# Designing a nanobody against a MazG domain

The target is a bacterial MazG nucleotide pyrophosphohydrolase domain: MEQLLEKVRLLHIQNDFKNNGGEDKYFRMALLMEELGEICDALTKQKPNFKEEHADLLILLLGNCVAYDIDIIKLTSEKLDRLLKMKARTDGNGHSRLITELEEKE

The starting nanobody, numbered sequentially along its chain: QVQLVESGGGLVQAGGSLRLSCAASGRNPNFKIMAWFRQAPGKEREFVAAVYYNGMRMYADSVKGRFTISRDNAKNTVFLQMNSLKPEDTAVYYCAASRRLSLHMPESKFAYWGQGTQVTVSS

In silico complex, binder last:
Amino acid sequence: MEQLLEKVRLLHIQNDFKNNGGEDKYFRMALLMEELGEICDALTKQKPNFKEEHADLLILLLGNCVAYDIDIIKLTSEKLDRLLKMKARTDGNGHSRLITELEEKE
Amino acid sequence: QVQLVESGGGLVQAGGSLRLSCAASGRNPNFKIMAWFRQAPGKEREFVAAVYYNGMRMYADSVKGRFTISRDNAKNTVFLQMNSLKPEDTAVYYCAASRRLSLHMPESKFAYWGQGTQVTVSS
């Protein structure tokens, strides 16, 4: 992930996005919406670029992280850790491994 | 029905300058991207520069620092100021436009094309 973020940072520097409108928040939201539409279009029309369009979306999202100082690795890791603990939680004798029962025993 | 019309091409000596224009006409041309491509004899058409509806500009490495793309918001017109021209810049220059946003600039993203204008740079 860090290597991808550094490549995206270089892309933004090479094109001077910070100073030419390429990091404008409303513009970047429009870019994300268009790219999500490209994924939907590729799926609906069975285009061969369906998988590649996911990479395009990720590049745009990582661009937001670079432009707006989002520590995406930390934020994502913390959310995933919580989600994984909910699924894996057991307290020995009190709760089933089925995870739909989230309350602590005792 | 939208039409793109280029103008401003011609013959110029190396080191000189030219300004290309492209006017979009017709019903509500609402373009997200306007761009210039060029094609030298015996070569494939290549991206030169683009300007987005929000004013963002992108350039091919071969023209960066020498060419400036701009857009007249009131007239649906895009310009390409070409300075420090080299014989290698000799080509037919095409105006292109898209109603779709993308950071990737393959020819296939552009549905609207002009007829082209010749630029010849003599040494």

All structures and binding outcomes here are computed, and none has been checked by experiment.

Mutant 1. What happens on changing the binder's asparagine 54 to aspartate and glycine 55 to proline? In this CDR2 loop, Asn54 hydrogen-bonds to the target's Gly21 backbone and touches its Phe27, while Gly55 grazes target Asn20. Prediction: The mutant is expected to be a much weaker binder. No reliable complex emerges, perhaps because proline distorts the turn.

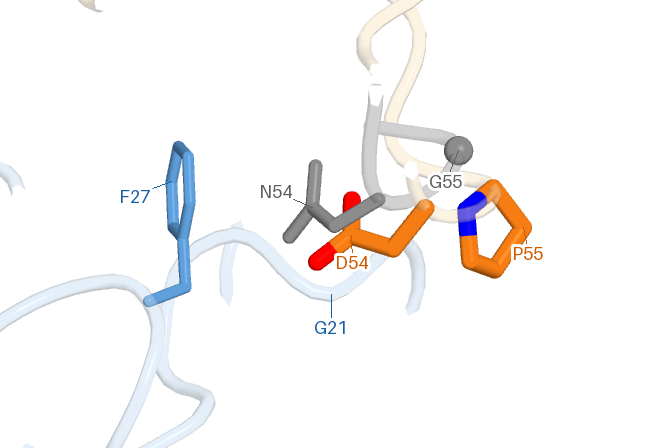
Asparagine 54 to aspartate and glycine 55 to proline near target Gly21 and Phe27, with old side chains gray, new ones orange and target residues blue. The close-ups each come from a single predicted structure, whose polar contacts are dashed; only those that persist from model to model count as bonds in the text.

Mutant 2. What about tyrosine 52 to lysine with arginine 57 to methionine? The tyrosine rests against target Phe27, and the arginine's backbone hydrogen-bonds to target Asn20. Prediction: Predicted affinity is far lower, with no dependable binding geometry. A charge may suit the greasy Phe27 ring poorly.

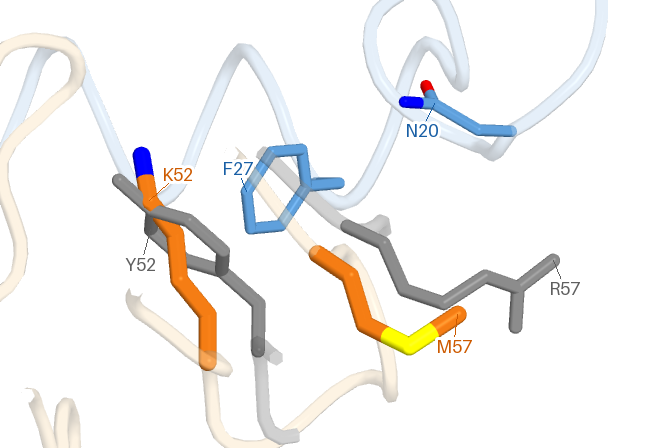
Tyrosine 52 to lysine and arginine 57 to methionine, with target Asn20 and Phe27.

Mutant 3. How do tyrosine 53 to histidine and leucine 101 to proline fare? Both original residues touch target Phe27, and the leucine, in CDR3, also meets target Ala30, Leu31 and Glu34. Prediction: The pair is predicted to weaken binding. Histidine retains Phe27, but proline keeps only Ala30 and Leu31, and binder Arg100 loses its salt bridge to target Glu38. Either loss could contribute.

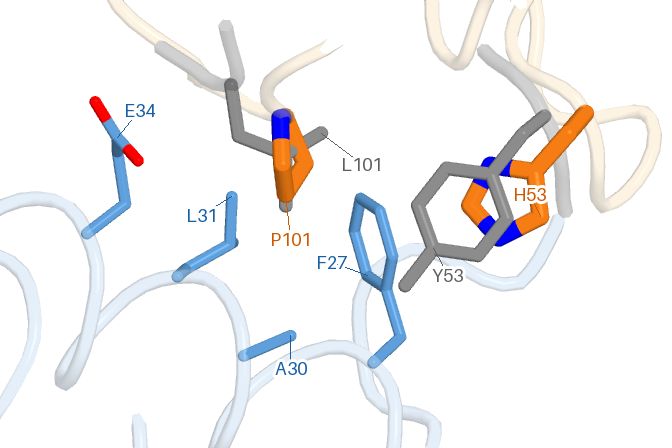
Tyrosine 53 to histidine and leucine 101 to proline, with target Phe27, Ala30, Leu31 and Glu34.

Mutant 4. What follows from asparagine 54 to phenylalanine and leucine 103 to arginine? The asparagine bonds to target Gly21; the leucine nestles against target Leu31 and Leu60. Prediction: The mutant is predicted to bind far more weakly and cannot be placed confidently. Plausibly, phenylalanine forfeits the hydrogen bond while arginine brings charge into a hydrophobic patch.

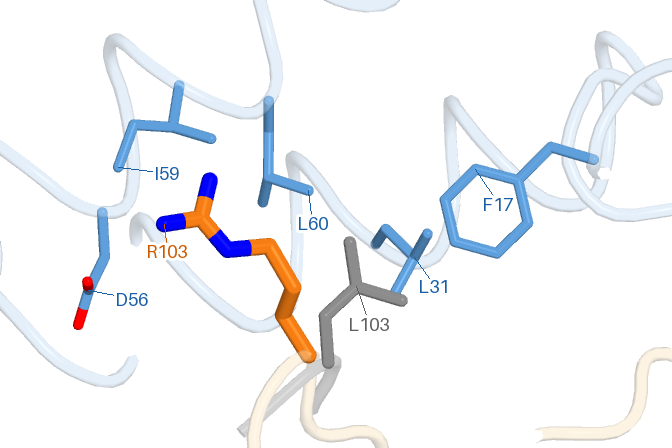
Leucine 103 to arginine, overlaid on the parent's pose near target Phe17, Leu31 and Leu60.

Mutant 5. What if leucine 101 to asparagine accompanies leucine 103 to valine? Both leucines contact the patch around target Leu31. Prediction: Predicted affinity is lower. Valine keeps its partners, but asparagine loses target Phe27 and Ala30, suggesting that this surface prefers a nonpolar side chain.

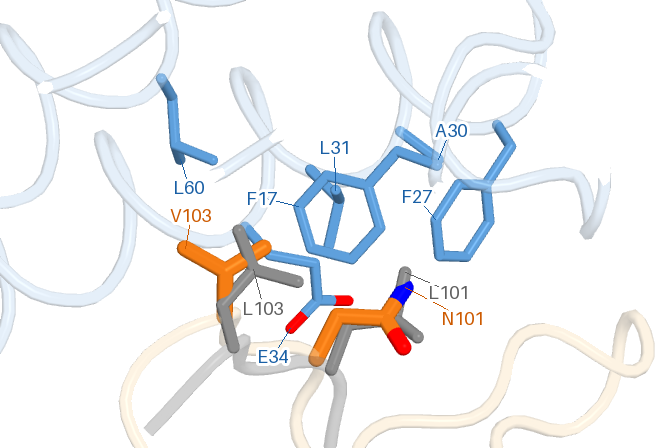
Leucine 101 to asparagine and leucine 103 to valine, with target Phe27, Leu31 and Leu60.

Mutant 6. How about tyrosine 52 to aspartate and serine 102 to threonine? The tyrosine meets target Phe27, while the serine only brushes target Leu31. Prediction: These substitutions are predicted to destabilize the complex greatly. No trustworthy pose remains, possibly because aspartate cannot replace aromatic packing.

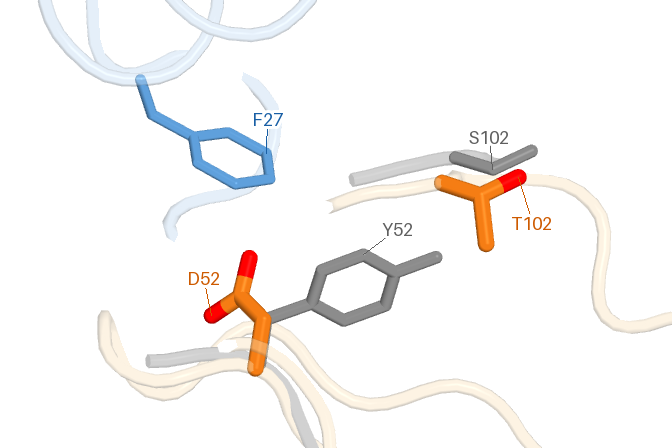
Tyrosine 52 to aspartate and serine 102 to threonine, overlaid on the parent's pose near target Phe27.

Mutant 7. What do arginine 100 to tyrosine and leucine 101 to arginine do? The original arginine forms salt bridges with target Glu34 and Glu38, beside the leucine's hydrophobic patch. Prediction: A weaker binder is expected. Tyrosine scarcely reaches Glu34. The new arginine keeps leucine's contacts and adds a salt bridge and backbone hydrogen bond to Glu34, apparently too little compensation.

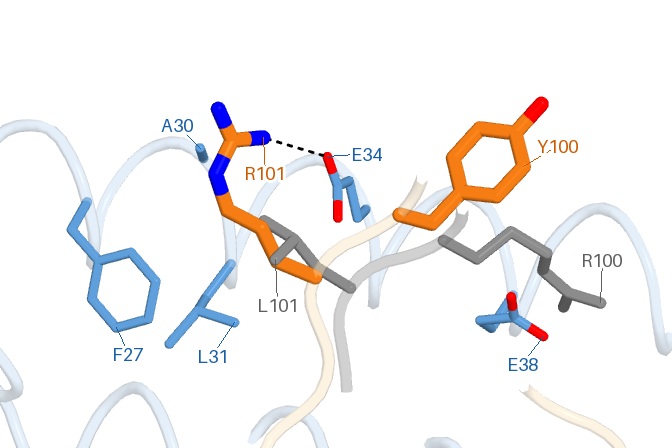
Arginine 100 to tyrosine and leucine 101 to arginine, with target Phe27, Glu34 and Glu38.

Mutant 8. What comes of leucine 103 to valine with lysine 109 to arginine? The leucine touches target Leu31 and Leu60, and the lysine pairs with target Glu38. Prediction: The mutant is predicted to bind more weakly. Valine retains both partners and arginine bridges to target Glu35, Glu38 and Glu53, though binder Met56 slips off target Gly21. These contacts offer no clear explanation.

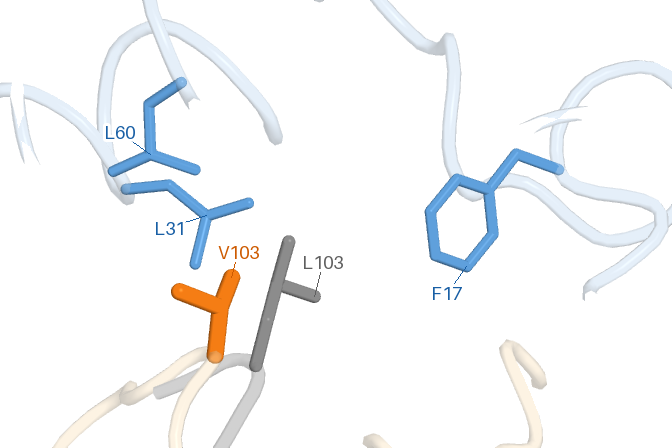
Leucine 103 to valine, with target Phe17, Leu31 and Leu60.

Mutant 9. What about methionine 56 to glycine and arginine 100 to proline? The methionine lies among target Phe17, Asn20, Gly21, Gly22 and Phe27; the arginine pairs with target Glu34 and Glu38. Prediction: Predicted affinity is much lower, and the binder's placement is uncertain. Removing both packing and charge pairing probably undermines both loops.

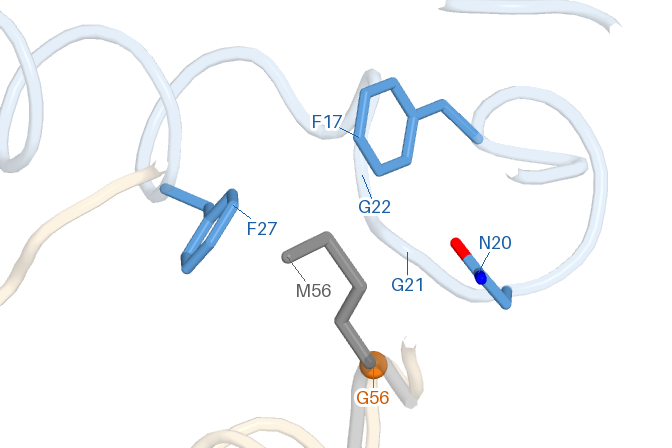
Methionine 56 to glycine, with target Phe17, Asn20 and Phe27.

Mutant 10. How do tyrosine 52 to glutamine and arginine 100 to lysine compare with the parent sequence? There, tyrosine contacts target Phe27 and arginine bridges target Glu34 and Glu38. Prediction: They are predicted to weaken binding. Glutamine still touches Phe27, but lysine keeps only the Glu38 bridge, and binder Asn54 loses its bond to target Gly21. Those missing polar links may be responsible.

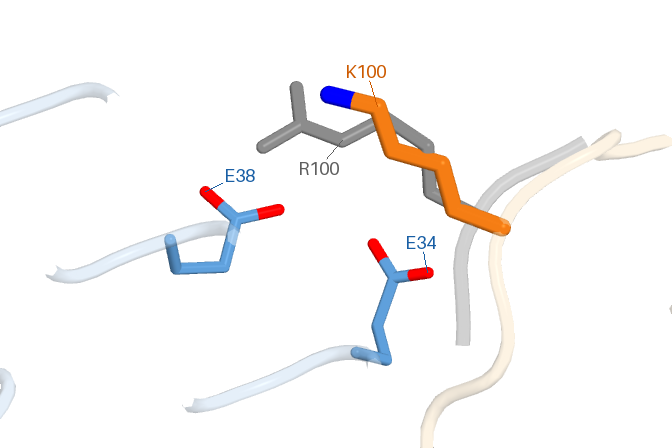
Arginine 100 to lysine, with target Glu34 and Glu38.

Mutant 11. What if asparagine 54 to tryptophan joins leucine 101 to valine? Both original residues touch target Phe27, and the asparagine bonds to target Gly21. Prediction: A far weaker binder is expected, with no convincing complex. Tryptophan may crowd the turn, and valine may lack leucine's reach.

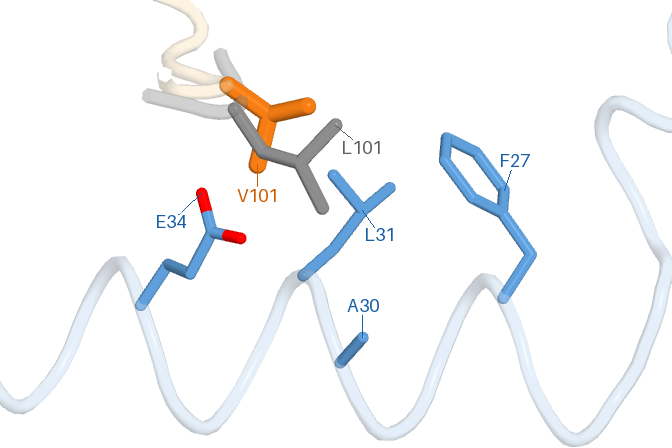
Leucine 101 to valine, with target Phe27, Ala30, Leu31 and Glu34.

Mutant 12. What results from tyrosine 52 to arginine and asparagine 54 to serine? Both positions adjoin target Phe27. Prediction: The pair is predicted to destabilize the complex severely, leaving its contacts unresolved. A charged residue 52 again looks unfavorable, though it never appears alone.

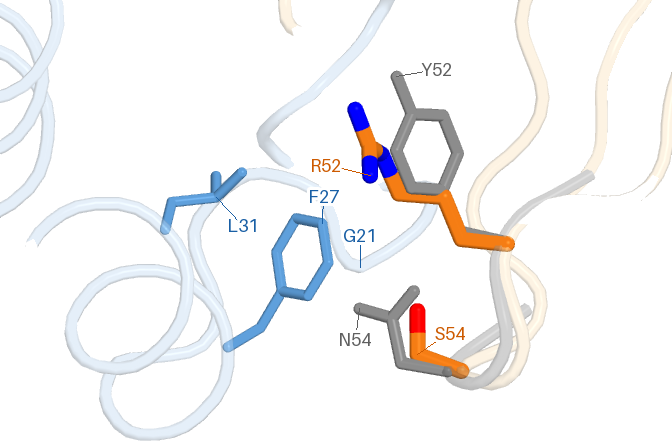
Tyrosine 52 to arginine and asparagine 54 to serine, overlaid on the parent's pose near target Gly21 and Phe27.

Mutant 13. And tyrosine 53 to serine with asparagine 54 to serine? Both original side chains lean on target Phe27. Prediction: Predicted affinity is lower. Neither serine holds a lasting contact, probably because both are too short. Binder Leu101 also loses target Glu34, while binder Leu103 trades target Leu60 for Phe27.

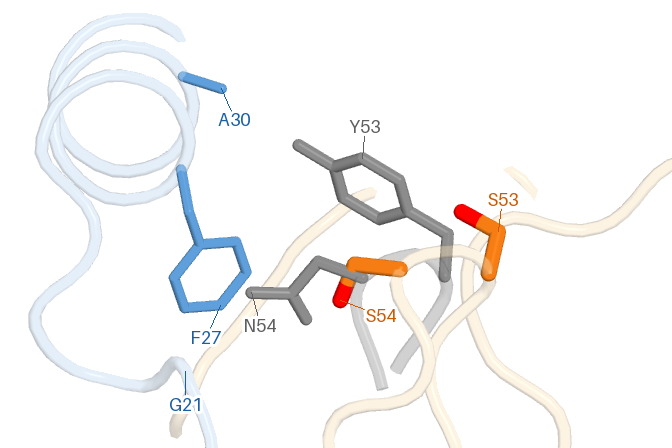
Tyrosine 53 to serine and asparagine 54 to serine, with target Gly21, Phe27 and Ala30.

Mutant 14. How do tyrosine 53 to phenylalanine and glycine 55 to arginine fare? The tyrosine meets target Phe27, and the glycine skims target Asn20. Prediction: The mutant is predicted to bind more weakly. Phenylalanine preserves the ring contact, while arginine finds no stable partner. The contacts leave the cause unclear, though the turn may need glycine's flexibility.

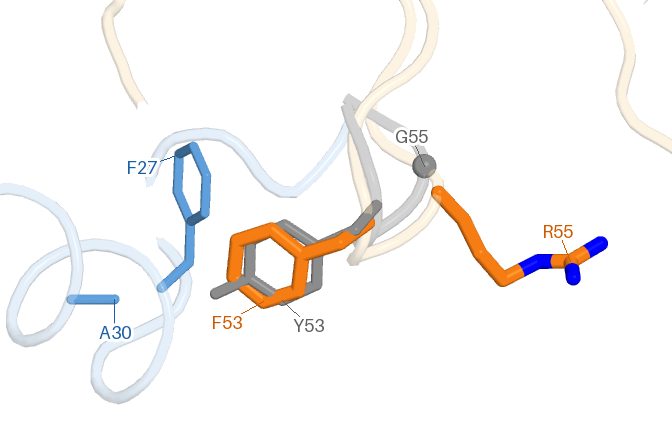
Tyrosine 53 to phenylalanine and glycine 55 to arginine, with target Phe27 and Ala30.

Mutant 15. What about asparagine 54 to phenylalanine with leucine 101 to arginine? The asparagine bonds to target Gly21, and the leucine covers target Phe27, Ala30, Leu31 and Glu34. Prediction: Predicted affinity is far lower, without a credible pose. Mutant 7 keeps a pose with the same arginine, so suspicion falls on the bulky residue 54.

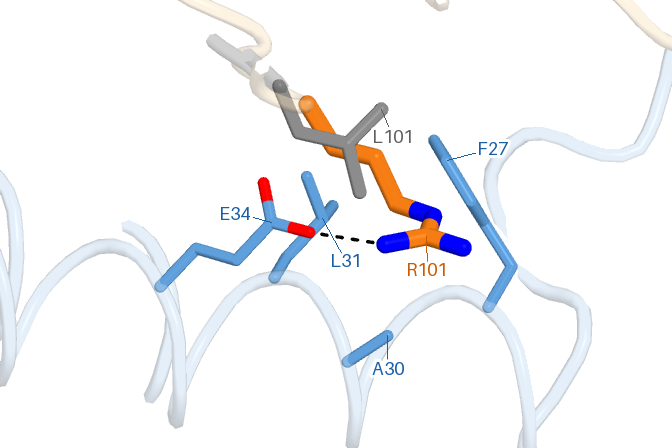
Leucine 101 to arginine, with target Phe27, Ala30, Leu31 and Glu34.

Mutant 16. What follows from methionine 56 to threonine and arginine 57 to asparagine? The methionine lies against target Phe17, Phe27 and the loop from Asn20 to Gly22; the arginine's backbone bonds to Asn20. Prediction: The mutant is predicted to bind more tightly and becomes the parent sequence. Threonine keeps the packing and adds hydrogen bonds to the backbones of target Asn20, Gly21 and Gly22, while asparagine adds a side-chain bond to Asn20. Binder Met58 gains target Asn15, although binder Leu103 loses target Leu31. Together, the substitutions probably satisfy the target loop's polar groups better.

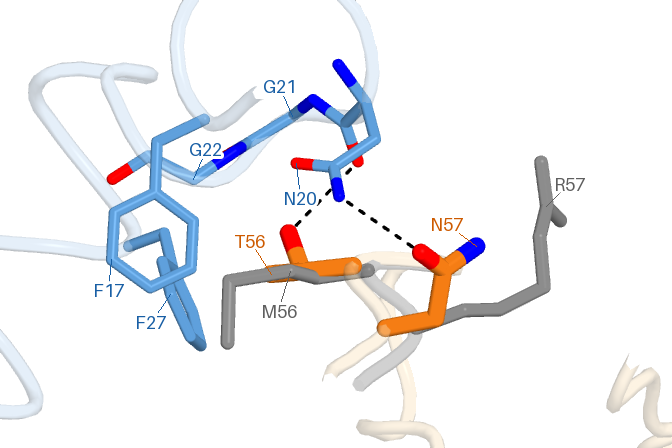
Methionine 56 to threonine and arginine 57 to asparagine, with target Asn20, Gly21 and Gly22.

Mutant 17. What do threonine 56 to phenylalanine and lysine 109 to arginine do? The threonine bonds along the target loop, and the lysine now pairs with target Glu53. Prediction: They are predicted to weaken binding. Phenylalanine retains the packing but only the backbone-to-backbone bond with target Asn20. Arginine pairs with target Glu38, and binder Met58 loses target Asn15 and Phe17. Losing threonine's hydroxyl is a plausible cause, though the arginine may contribute.

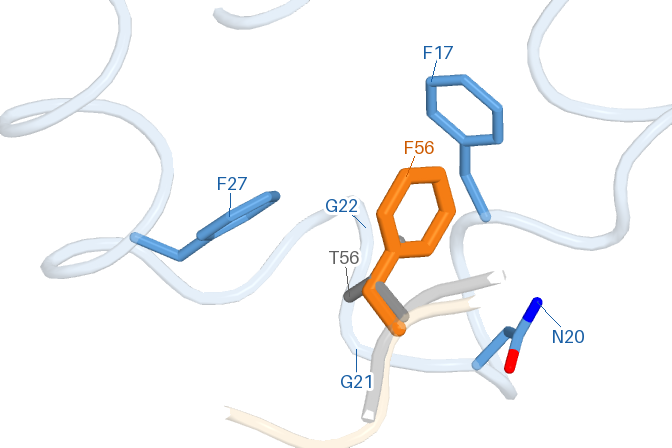
Threonine 56 to phenylalanine, with target Asn20, Gly21 and Gly22.

Mutant 18. How about tyrosine 52 to phenylalanine and histidine 104 to lysine? The tyrosine touches target Phe27; the histidine, initially bonded to target Asp56, has no consistent partner in this parent. Prediction: The pair is predicted to strengthen binding and is kept. Phenylalanine holds Phe27, lysine forms salt bridges with target Glu52 and Asp56, and binder Leu101 and Leu103 regain target Phe27 and Leu31, respectively. Charge pairing likely helps, but neither substitution is tested alone.

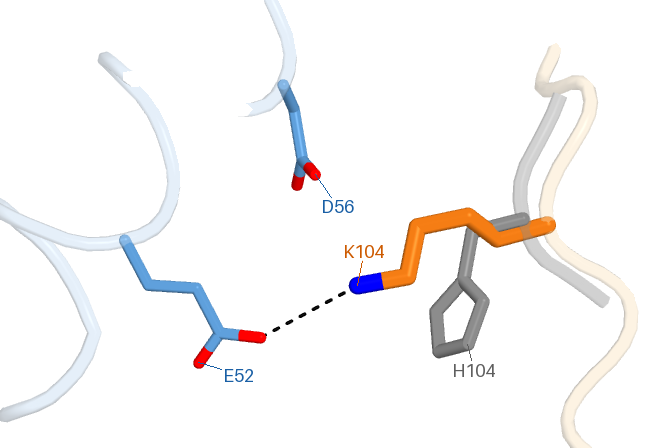
Histidine 104 to lysine, with target Glu52 and Asp56.

The best design combines mutants 16 and 18. It is expected to be a much stronger binder than the starting nanobody, with moderate confidence in its modelled interface.

Its sequence: QVQLVESGGGLVQAGGSLRLSCAASGRNPNFKIMAWFRQAPGKEREFVAAVFYNGTNMYADSVKGRFTISRDNAKNTVFLQMNSLKPEDTAVYYCAASRRLSLKMPESKFAYWGQGTQVTVSS

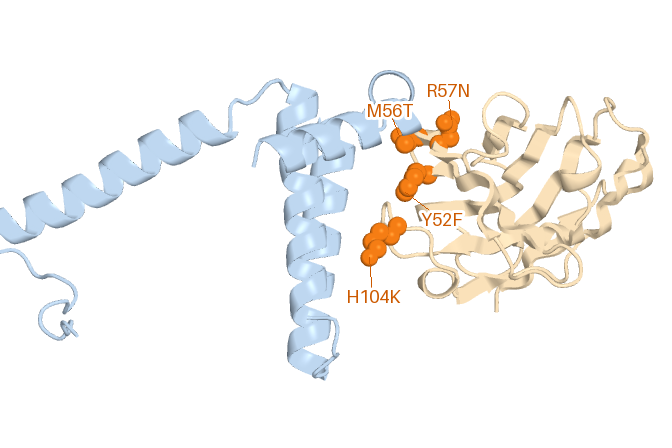
The final complex, with the target pale blue, the binder pale orange and substituted side chains as orange spheres.

What does this target want? Substitutions always come in pairs here, so individual preferences are inferences. The predictions favor aromatic binder residues at 52 and 53 against target Phe27, and leucines at 101 and 103 over the hydrophobic patch around target Leu31. Along the target's Asn20 to Gly22 stretch, they favor compact hydrogen-bonding side chains: binder Asn54, Thr56 and Asn57, with Gly55 retained in the turn. Binder Met58 and Lys64 add contacts around target Gln14 to Phe17.

The predictions also favor positive charge facing the target's acids, with binder Arg100 and Lys109 at target Glu38, and binder Lys104 at target Glu52 and Asp56. They argue against charge at binder positions 52, 101 or 103, bulky rings at 54, shortened leucines, and prolines at 55, 100 or 101.